Target: type II toxin-antitoxin system VapC family toxin, from Candidatus Woesearchaeota.

Target sequence: MRYFFDTYALVEIAEGSLSYEKYLESDAVTLKDNLAELYYFLLKKYDDKTADFFLDKFSKIAVELPITFIAKAMIFKHNHTKTRFSYIDCLGYIYSLENKRIFLTGDRAFEGMENVELVR

Starting nanobody, the first reference: QVQLQESGGGLVQAGGSLRLSCAASGSVSPTDDMGWYRQAPGKQREFVAISNVSDPATAGSVKGRFTISRDNAKNTVYLQMNSLEPEDTAVYYCNVWLVIDQYWGQGTQVTVSA

Predicted starting complex, target first:
């Protein structure tokens, strides 16, 4: 299975979540934007050395967001204002759809949406 | 593939010390990062410490009390746990990172009595 790891998934994996163990050997990617969110979460909860370690590990699966996906993601965000998805949520979700990757998240805002695997 | 064997767990009084060991075998390199996580009863597993050759990281909740170290010749990582508190009671798991893939040991129980 081919996945996109959103920030929720990255955090769970970094913290050793049992429910995310089966995804560790998958073909997975993430965006640099998600890594920025991960780093800030780890910096707040732990320290800069911990955040540096996980940034380095997940940088190995970071991909570039094609410019053409920005418009699609922002149109998606505009059409879903009531759910209040972040910019980064929309970028990752649209990247996942366009690249035929399953969007892996535990954020309930995505519950019932196409191409989402919700894992808490 | 990769096999991890933890040892050194047990029962200890508050304020005491334990040293955990985790030996790695199989397809593991001295440059692969190894770490410790723990799972307290009824809680999710949480990060404790990670070691590479030169720049270990330790979770803030145990910083100053726990020290991670590594013997690369033996592919073995250690967790020195000092000033143990009842809240440190958990199953302690060793892992190794192969890029983003992780392999886990079976865990060793640490119980800290008041």
């Amino acid at each position: 299975m081919r996945y996109f790891f959103d920030t929720y998934a990255l955090v769970e994996i970094a913290e050793g979540s049992l429910s995310y163990e089966k995804y560790l050997e998958s073909d997975a990617v993430t965006l640099k934007d998600n890594l920025a969110e991960l780093y800030y979460f780890l910096l707040k909860k732990y320290d800069d050395k911990t955040a540096d370690f996980f940034l380095d590990k997940f940088s190995k699966i970071a991909v570039e967001l094609p410019i053409t996906f920005i418009a699609k993601a922002m149109i998606f965000k505009h059409n879903h204002t009531k759910t209040r998805f972040s910019y980064i949520d929309c970028l990752g979700y649209i990247y996942s759809l366009e690249n035929k990757r399953i969007f892996l998240t535990g954020d309930r805002a995505f519950e019932g949406m196409e191409n989402v695997e919700l894992v808490r | 593939q990769v096999q991890l064997q933890e040892s050194g767990g047990g029962l200890v009084q508050a304020g005491g010390s334990l040293r955990l060991s985790c030996a790695a075998s199989g397809s593991v390199s001295p440059t692969d990062d190894m770490g410790w996580y723990r799972q307290a009863p009824g809680k999710q597993r949480e990060f404790v410490a990670i070691s590479n050759v030169s720049d270990p990281a330790t979770a803030g909740s145990v910083k100053g009390r726990f020290t991670i170290s590594r013997d690369n010749a033996k592919n073995t990582v250690y967790l020195q746990m000092n000033s143990l508190e009842p809240e440190d009671t958990a199953v302690y798991y060793c892992n190794v990172w192969l890029v983003i893939d992780q392999y886990w040991g079976q865990g060793t129980q640490v119980t800290v009595s008041a």

Every structure and outcome here is the output of a structure prediction model, and none has been tested at the bench. Residues are numbered sequentially along each chain.

## I50F, A57Q

This mutant changes two CDR2 residues of the nanobody, Ile50 and Ala57, and the pair is predicted to be damaging. In the reference, Ile50 rests against the target's Phe53 and Ala57 sits against its Lys49. With Phe50 and Gln57 the model no longer settles on a clear placement, so the new contacts cannot be read. Both new side chains are larger, which may make them hard to fit, but the pair doesn't show which one matters. The starting design stays the reference.

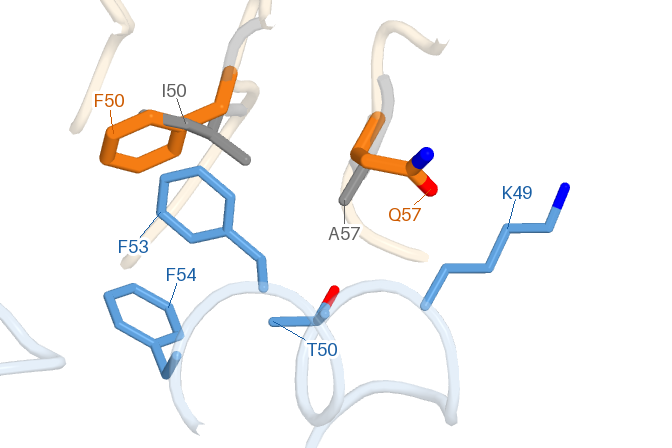
I50F and A57Q near target residues Lys49, Thr50, Phe53 and Phe54, with the old side chains in gray, the new ones in orange and the target in blue. In every panel, a dashed line is a polar contact in that particular model; the description keeps to bonds found in a majority of the models.

## I50Y, I100Y

Here Ile50 in CDR2 and Ile100 in CDR3 both become tyrosine, and the mutant is expected to reduce affinity. Ile50 packs against the target's Phe53 in the reference, while Ile100 lies on Phe58 and Ile61. The prediction gives no reliable pose for either tyrosine. Each mutation adds bulk and a polar hydroxyl where the isoleucine met mostly hydrocarbon, a plausible cause, though the two effects can't be separated. The reference is unchanged.

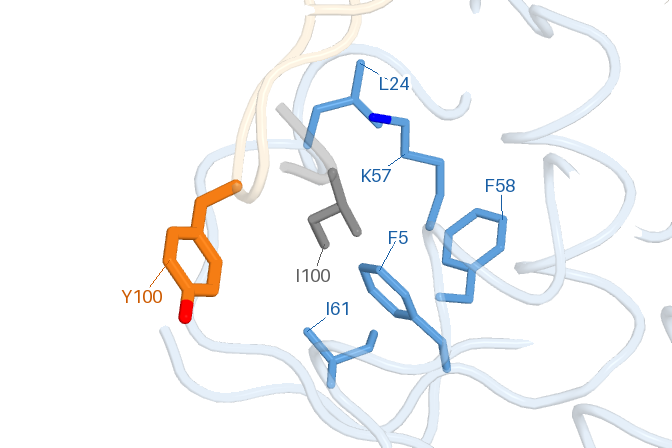
I100Y, with the mutant laid onto the earlier design's pose, near target residues Phe5, Leu24, Lys57, Phe58 and Ile61.

## A59V

This single mutation at the end of CDR2 is predicted to be advantageous. Ala59 touches the target's Tyr46, and Val59 keeps that contact. Elsewhere, the hydrogen bond from the binder's Tyr103 to the target's Glu25 disappears, evidently without cancelling the gain. Valine is larger than alanine and just as apolar, so it probably offers Tyr46 more surface. The A59V mutant becomes the reference.

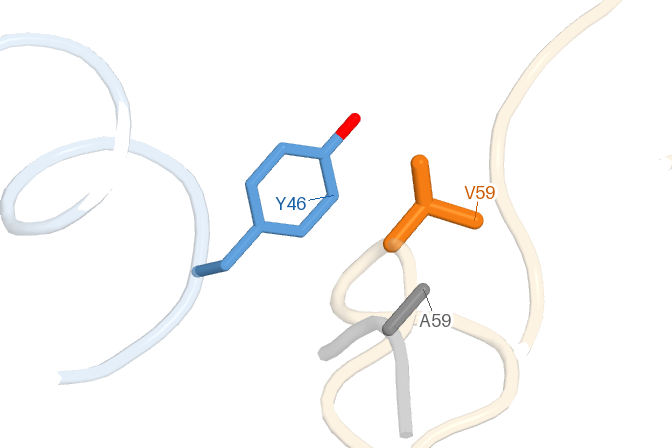
A59V, with the old binder laid onto the new pose, beside target residue Tyr46.

## W97Q

Trp97, in CDR3, is replaced by glutamine, and the mutation is predicted to be severely damaging. In the reference, the tryptophan covers the target's Phe53, Phe54 and Lys57. The model finds no dependable position for Gln97. Glutamine is smaller, polar and not aromatic, so it likely cannot replace the broad apolar surface that tryptophan lays over two phenylalanines. The A59V mutant remains the reference.

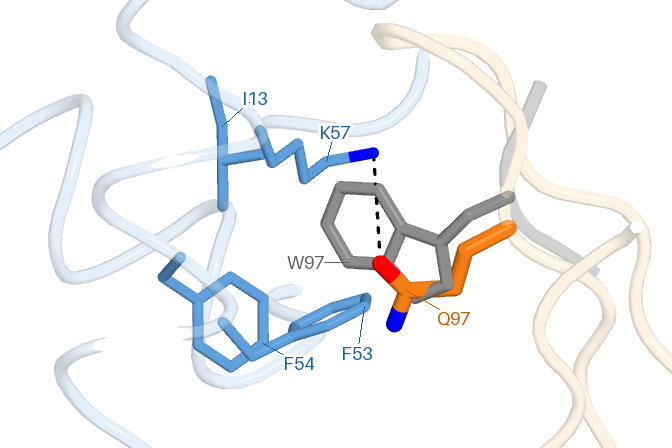
W97Q near target residues Ile13, Phe53, Phe54 and Lys57.

## I50N

Asparagine at position 50 is expected to reduce affinity. The residue still sits against the target's Phe53, as isoleucine does, and the binder's Asp55 now also packs against Lys49. The count of neighbors therefore isn't the problem. More likely it is their character: asparagine brings a polar amide to an aromatic ring that isoleucine meets with hydrocarbon alone. The reference does not change.

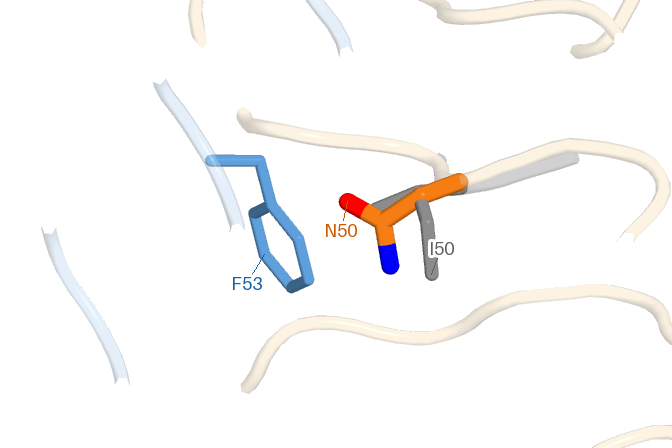
I50N beside target residue Phe53.

## I50P, N52A

Two CDR2 mutations are combined here, and the mutant is predicted to be damaging. Pro50 keeps the contact with the target's Phe53, and position 52 has no steady target contact with either asparagine or alanine. The visible loss is at a distance: the binder's Arg45 gives up its hydrogen bond to the backbone of Gly16 and its packing on Leu18. That loss may contribute, but the contacts don't reveal which mutation causes it. The reference is kept.

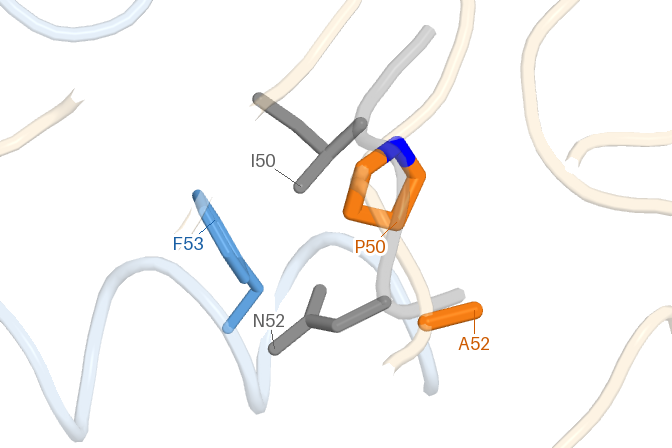
I50P and N52A, with target residue Phe53.

## I50L, D101N

This mutant joins a CDR2 mutation to one in CDR3, and together they are expected to reduce affinity. Leu50 reaches the target's Phe54 as well as Phe53, while the binder's Phe47 loses its own contact with Phe54. Asp101 only grazes Leu24 and Glu25 in the reference; Asn101 settles against Glu25. Removing a negative charge beside a glutamate ought to help, if anything, so the contacts don't explain this result. The A59V mutant is still the reference.

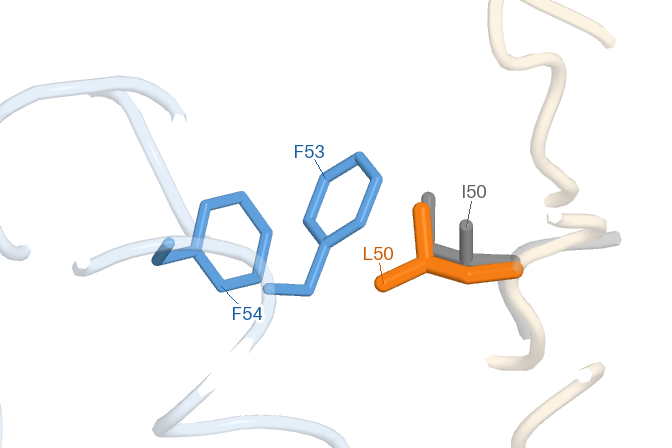
I50L near target residues Phe53 and Phe54.

## I50L, N52F

Leucine at position 50 now comes with phenylalanine at position 52, and the pair is predicted to be tolerated, with affinity about level with the reference. Leu50 packs on the target's Thr50 and Phe53, and Phe52 gains Lys49 and Phe53, where Asn52 had no steady partner. Trp97 also picks up Ile13, Ala14 and Phe58, but the binder's Asp33 loses its packing on Phe53. The added apolar contact may simply be offset by losses elsewhere. The reference stays as it is.

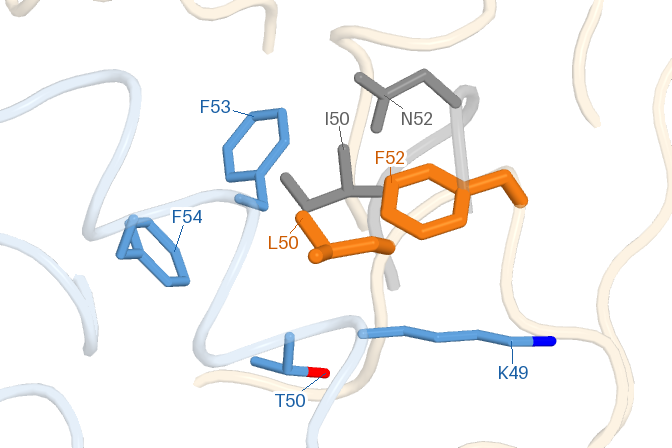
I50L and N52F near target residues Lys49, Thr50, Phe53 and Phe54.

## I50V

Valine alone at position 50 is predicted to be tolerated, neither better nor worse than the reference to any clear degree. It keeps the contact with the target's Phe53, and the binder's Asp55 gains a salt bridge with Lys49. Valine is slightly smaller than isoleucine but equally apolar, which probably explains why so little changes. The mutation is not carried forward.

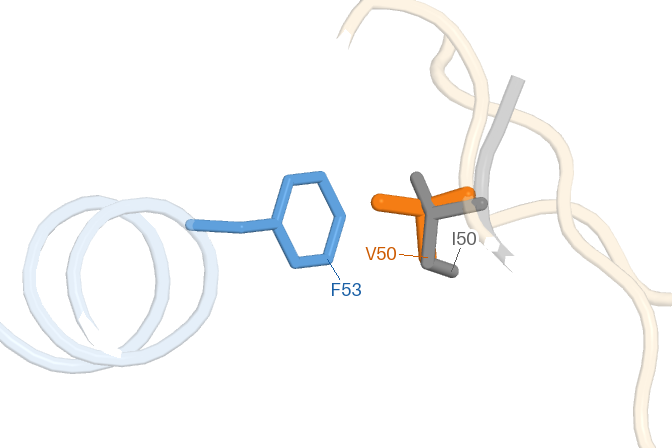
I50V beside target residue Phe53.

## I100L, D101V

Two neighboring CDR3 residues change together, and the mutant is expected to enhance affinity. Ile100 packs on the target's Phe58 in the reference; Leu100 covers Lys57, Phe58 and Ile61. Val101 packs on Leu24 and Glu25, which Asp101 only grazed, and the backbone of Val99 now hydrogen-bonds to Lys57. Against this, Arg45 loses its contacts with Gly16, Leu18 and Glu21. Replacing an acidic side chain beside Glu25 with an apolar one likely suits this spot, but the gain belongs to the pair. This mutant becomes the reference.

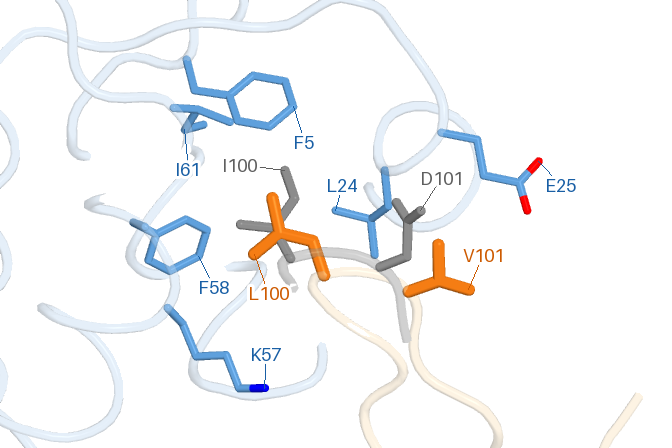
I100L and D101V near target residues Phe5, Leu24, Glu25, Lys57, Phe58 and Ile61.

## I50T, L100F

With threonine at position 50 and phenylalanine at position 100, the mutant is predicted to be tolerated, roughly matching the reference. Thr50 still meets the target's Phe53. Phe100 keeps Phe58 and Ile61 but trades Lys57 for Leu24. Arg45 regains Leu18 and Gln102 gains Leu24, while Trp97 loses Phe54 and the backbone of Val99 loses its hydrogen bond to Lys57. Phe100 remains apolar, which may be why its surroundings accept it. The reference does not move.

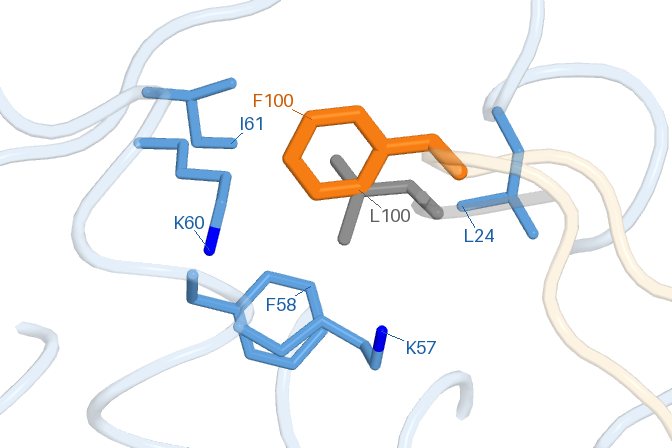
L100F near target residues Leu24, Lys57, Phe58, Lys60 and Ile61.

## V99G

Glycine replaces Val99 in CDR3, and the mutation is predicted to be advantageous. On contacts alone this is surprising: the backbone hydrogen bond from Val99 to the target's Lys57 is gone, and Gly99 has only a fleeting touch with that lysine. Losing the side chain may leave the loop more room, but the contacts themselves don't account for the improvement. The V99G mutant becomes the reference.

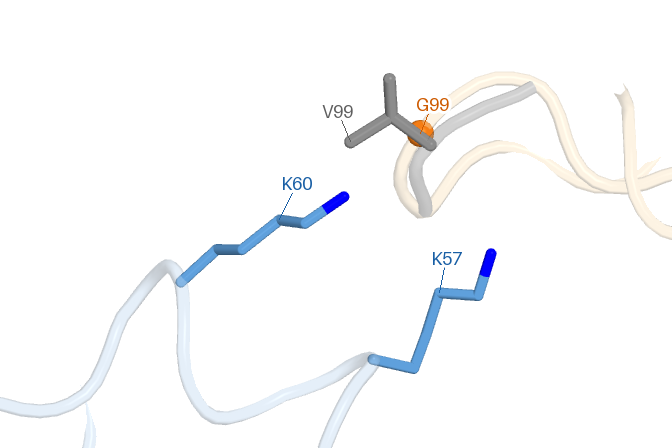
V99G near target residues Lys57 and Lys60.

## W97S, V101K

Trp97 becomes serine and Val101 becomes lysine, a combination expected to reduce affinity. Trp97 packs on the target's Ile13, Phe54 and Lys57 in the reference; Ser97 hardly reaches Lys57. Lys101 forms a salt bridge with Glu25 but gives up Leu24, which Gln102 now touches. Gln102 in turn loses its hydrogen bond to the backbone of Ile13, while the backbone of Gly99 gains one to Lys57. The new charge pair probably doesn't make up for the lost aromatic surface, though the mutations were not separated. The V99G mutant remains the reference.

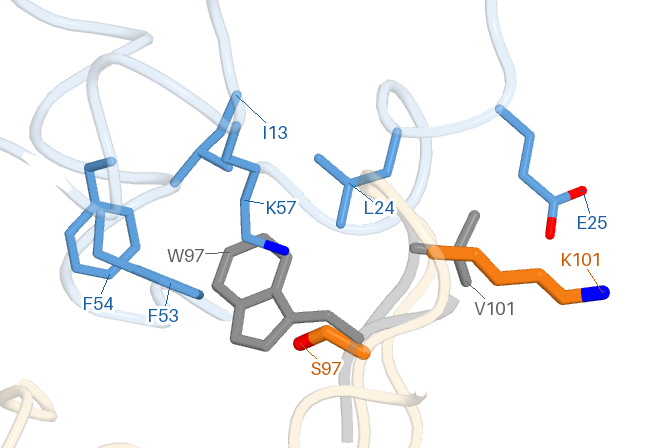
W97S and V101K near target residues Ile13, Leu24, Glu25, Phe53, Phe54 and Lys57.

## T58V, L98K

This mutant pairs a CDR2 mutation with one in CDR3, and it is expected to enhance affinity. Thr58 packs on the target's Lys49, and Val58 adds Thr50. Position 98 has no steady target contact before or after. Around them, the backbone of Phe47 gains a hydrogen bond to Glu15, and Lys63 packs on Asp47 and forms a salt bridge with it. The wider apolar contact of Val58 may help, but a contribution from Lys98 can't be excluded. This mutant becomes the reference.

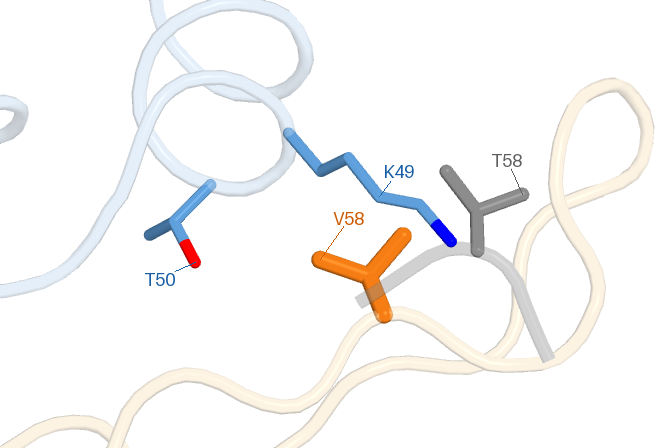
T58V near target residues Lys49 and Thr50.

## D55S, V101F

Asp55 in CDR2 becomes serine and Val101 in CDR3 becomes phenylalanine; the mutant is predicted to be damaging. Asp55 holds a salt bridge with the target's Lys49, and Ser55 has no steady contact. Phe101 stays on Glu25 but loses Leu24. Lys63 also releases Asp47, and Trp97 lets go of Ile13. Serine carries no charge to pair with Lys49, a likely part of the loss, though Phe101 may share in it. The reference holds.

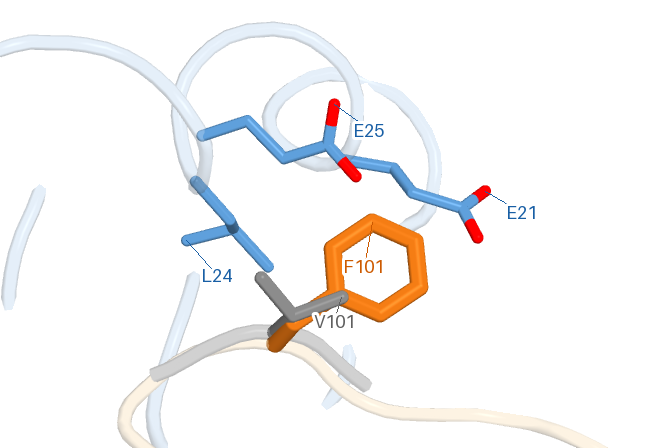
V101F near target residues Glu21, Leu24 and Glu25.

## D55A

Alanine at position 55, tested alone, is expected to reduce affinity. The salt bridge from Asp55 to the target's Lys49 disappears, and Ala55 makes no steady contact in its place. Because nothing else is mutated, this points more directly to the value of a negative charge facing Lys49. The reference is unchanged.

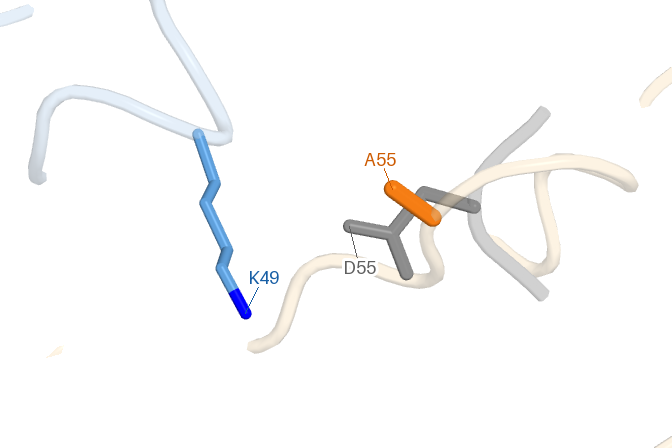
D55A near target residue Lys49.

## V59A

This mutation returns position 59 to alanine in the current reference, and it is predicted to be damaging. Val59 only brushes the target's Asp47 and Thr50 here, whereas Ala59 packs on Tyr46. Ala57 also gains Lys49, and Trp97 gains Phe53. The losses lie nearby: the backbone hydrogen bond from Phe47 to Glu15, Asn52 on Phe53, and Val58 on Lys49. Valine's extra bulk may help hold these neighbors in place. The T58V, L98K mutant remains the reference.

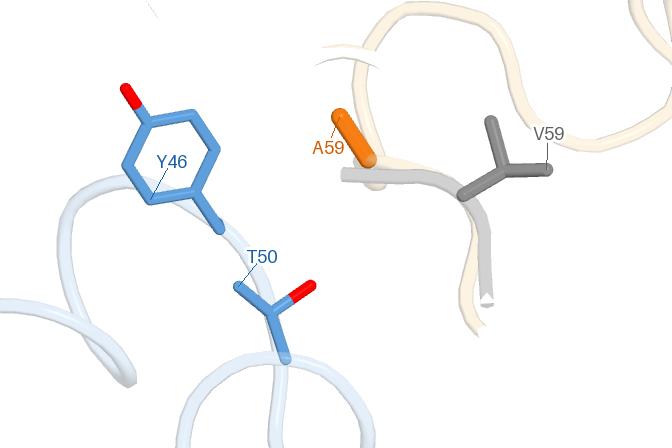
V59A near target residues Tyr46 and Thr50.

## The final design

The best design overall is the T58V, L98K mutant, which also carries A59V, V99G, I100L and D101V: QVQLQESGGGLVQAGGSLRLSCAASGSVSPTDDMGWYRQAPGKQREFVAISNVSDPAVVGSVKGRFTISRDNAKNTVYLQMNSLEPEDTAVYYCNVWKGLVQYWGQGTQVTVSA

It is predicted to bind far better than the starting nanobody, and the model places its interface with confidence.

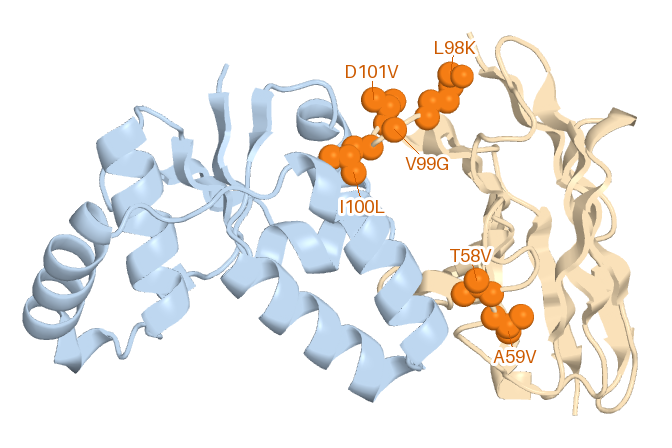
The whole final complex, with the target in pale blue, the binder in pale orange and the side chains that differ from the start as orange spheres.

## What this target wants from a binder

The predictions favor a binder that covers the target's apolar helix surface and answers the charges around it. Trp97 is the clearest anchor, lying over Ile13, Phe54 and Lys57 in the final pose. Glutamine there is strongly disfavored, and serine did poorly alongside a second mutation.

Position 50, facing Phe53, favors a modest apolar side chain. Valine is tolerated and asparagine is not; phenylalanine, tyrosine and proline fared badly, but only in pairs. Leucine gave mixed results in pairs, and threonine was tolerated in one.

Position 55 calls for a negative charge opposite Lys49, since alanine alone loses affinity in the model. Position 59 prefers valine to alanine in both backgrounds tested. Glycine is favored at position 99, for reasons the contacts leave open.

Leu100 and Val101 suit the stretch from Leu24 to Ile61, although they were only tested together. At position 101, asparagine, lysine and phenylalanine all appeared in weaker pairs. Val58 also looks favorable, with the caveat that it arrived with L98K.

Asp33, Arg45, Phe47 and Lys63 make contacts in the final pose but were never mutated, so their importance is untested. The main things to avoid are shrinking Trp97, placing an amide against Phe53 and removing the acid that faces Lys49.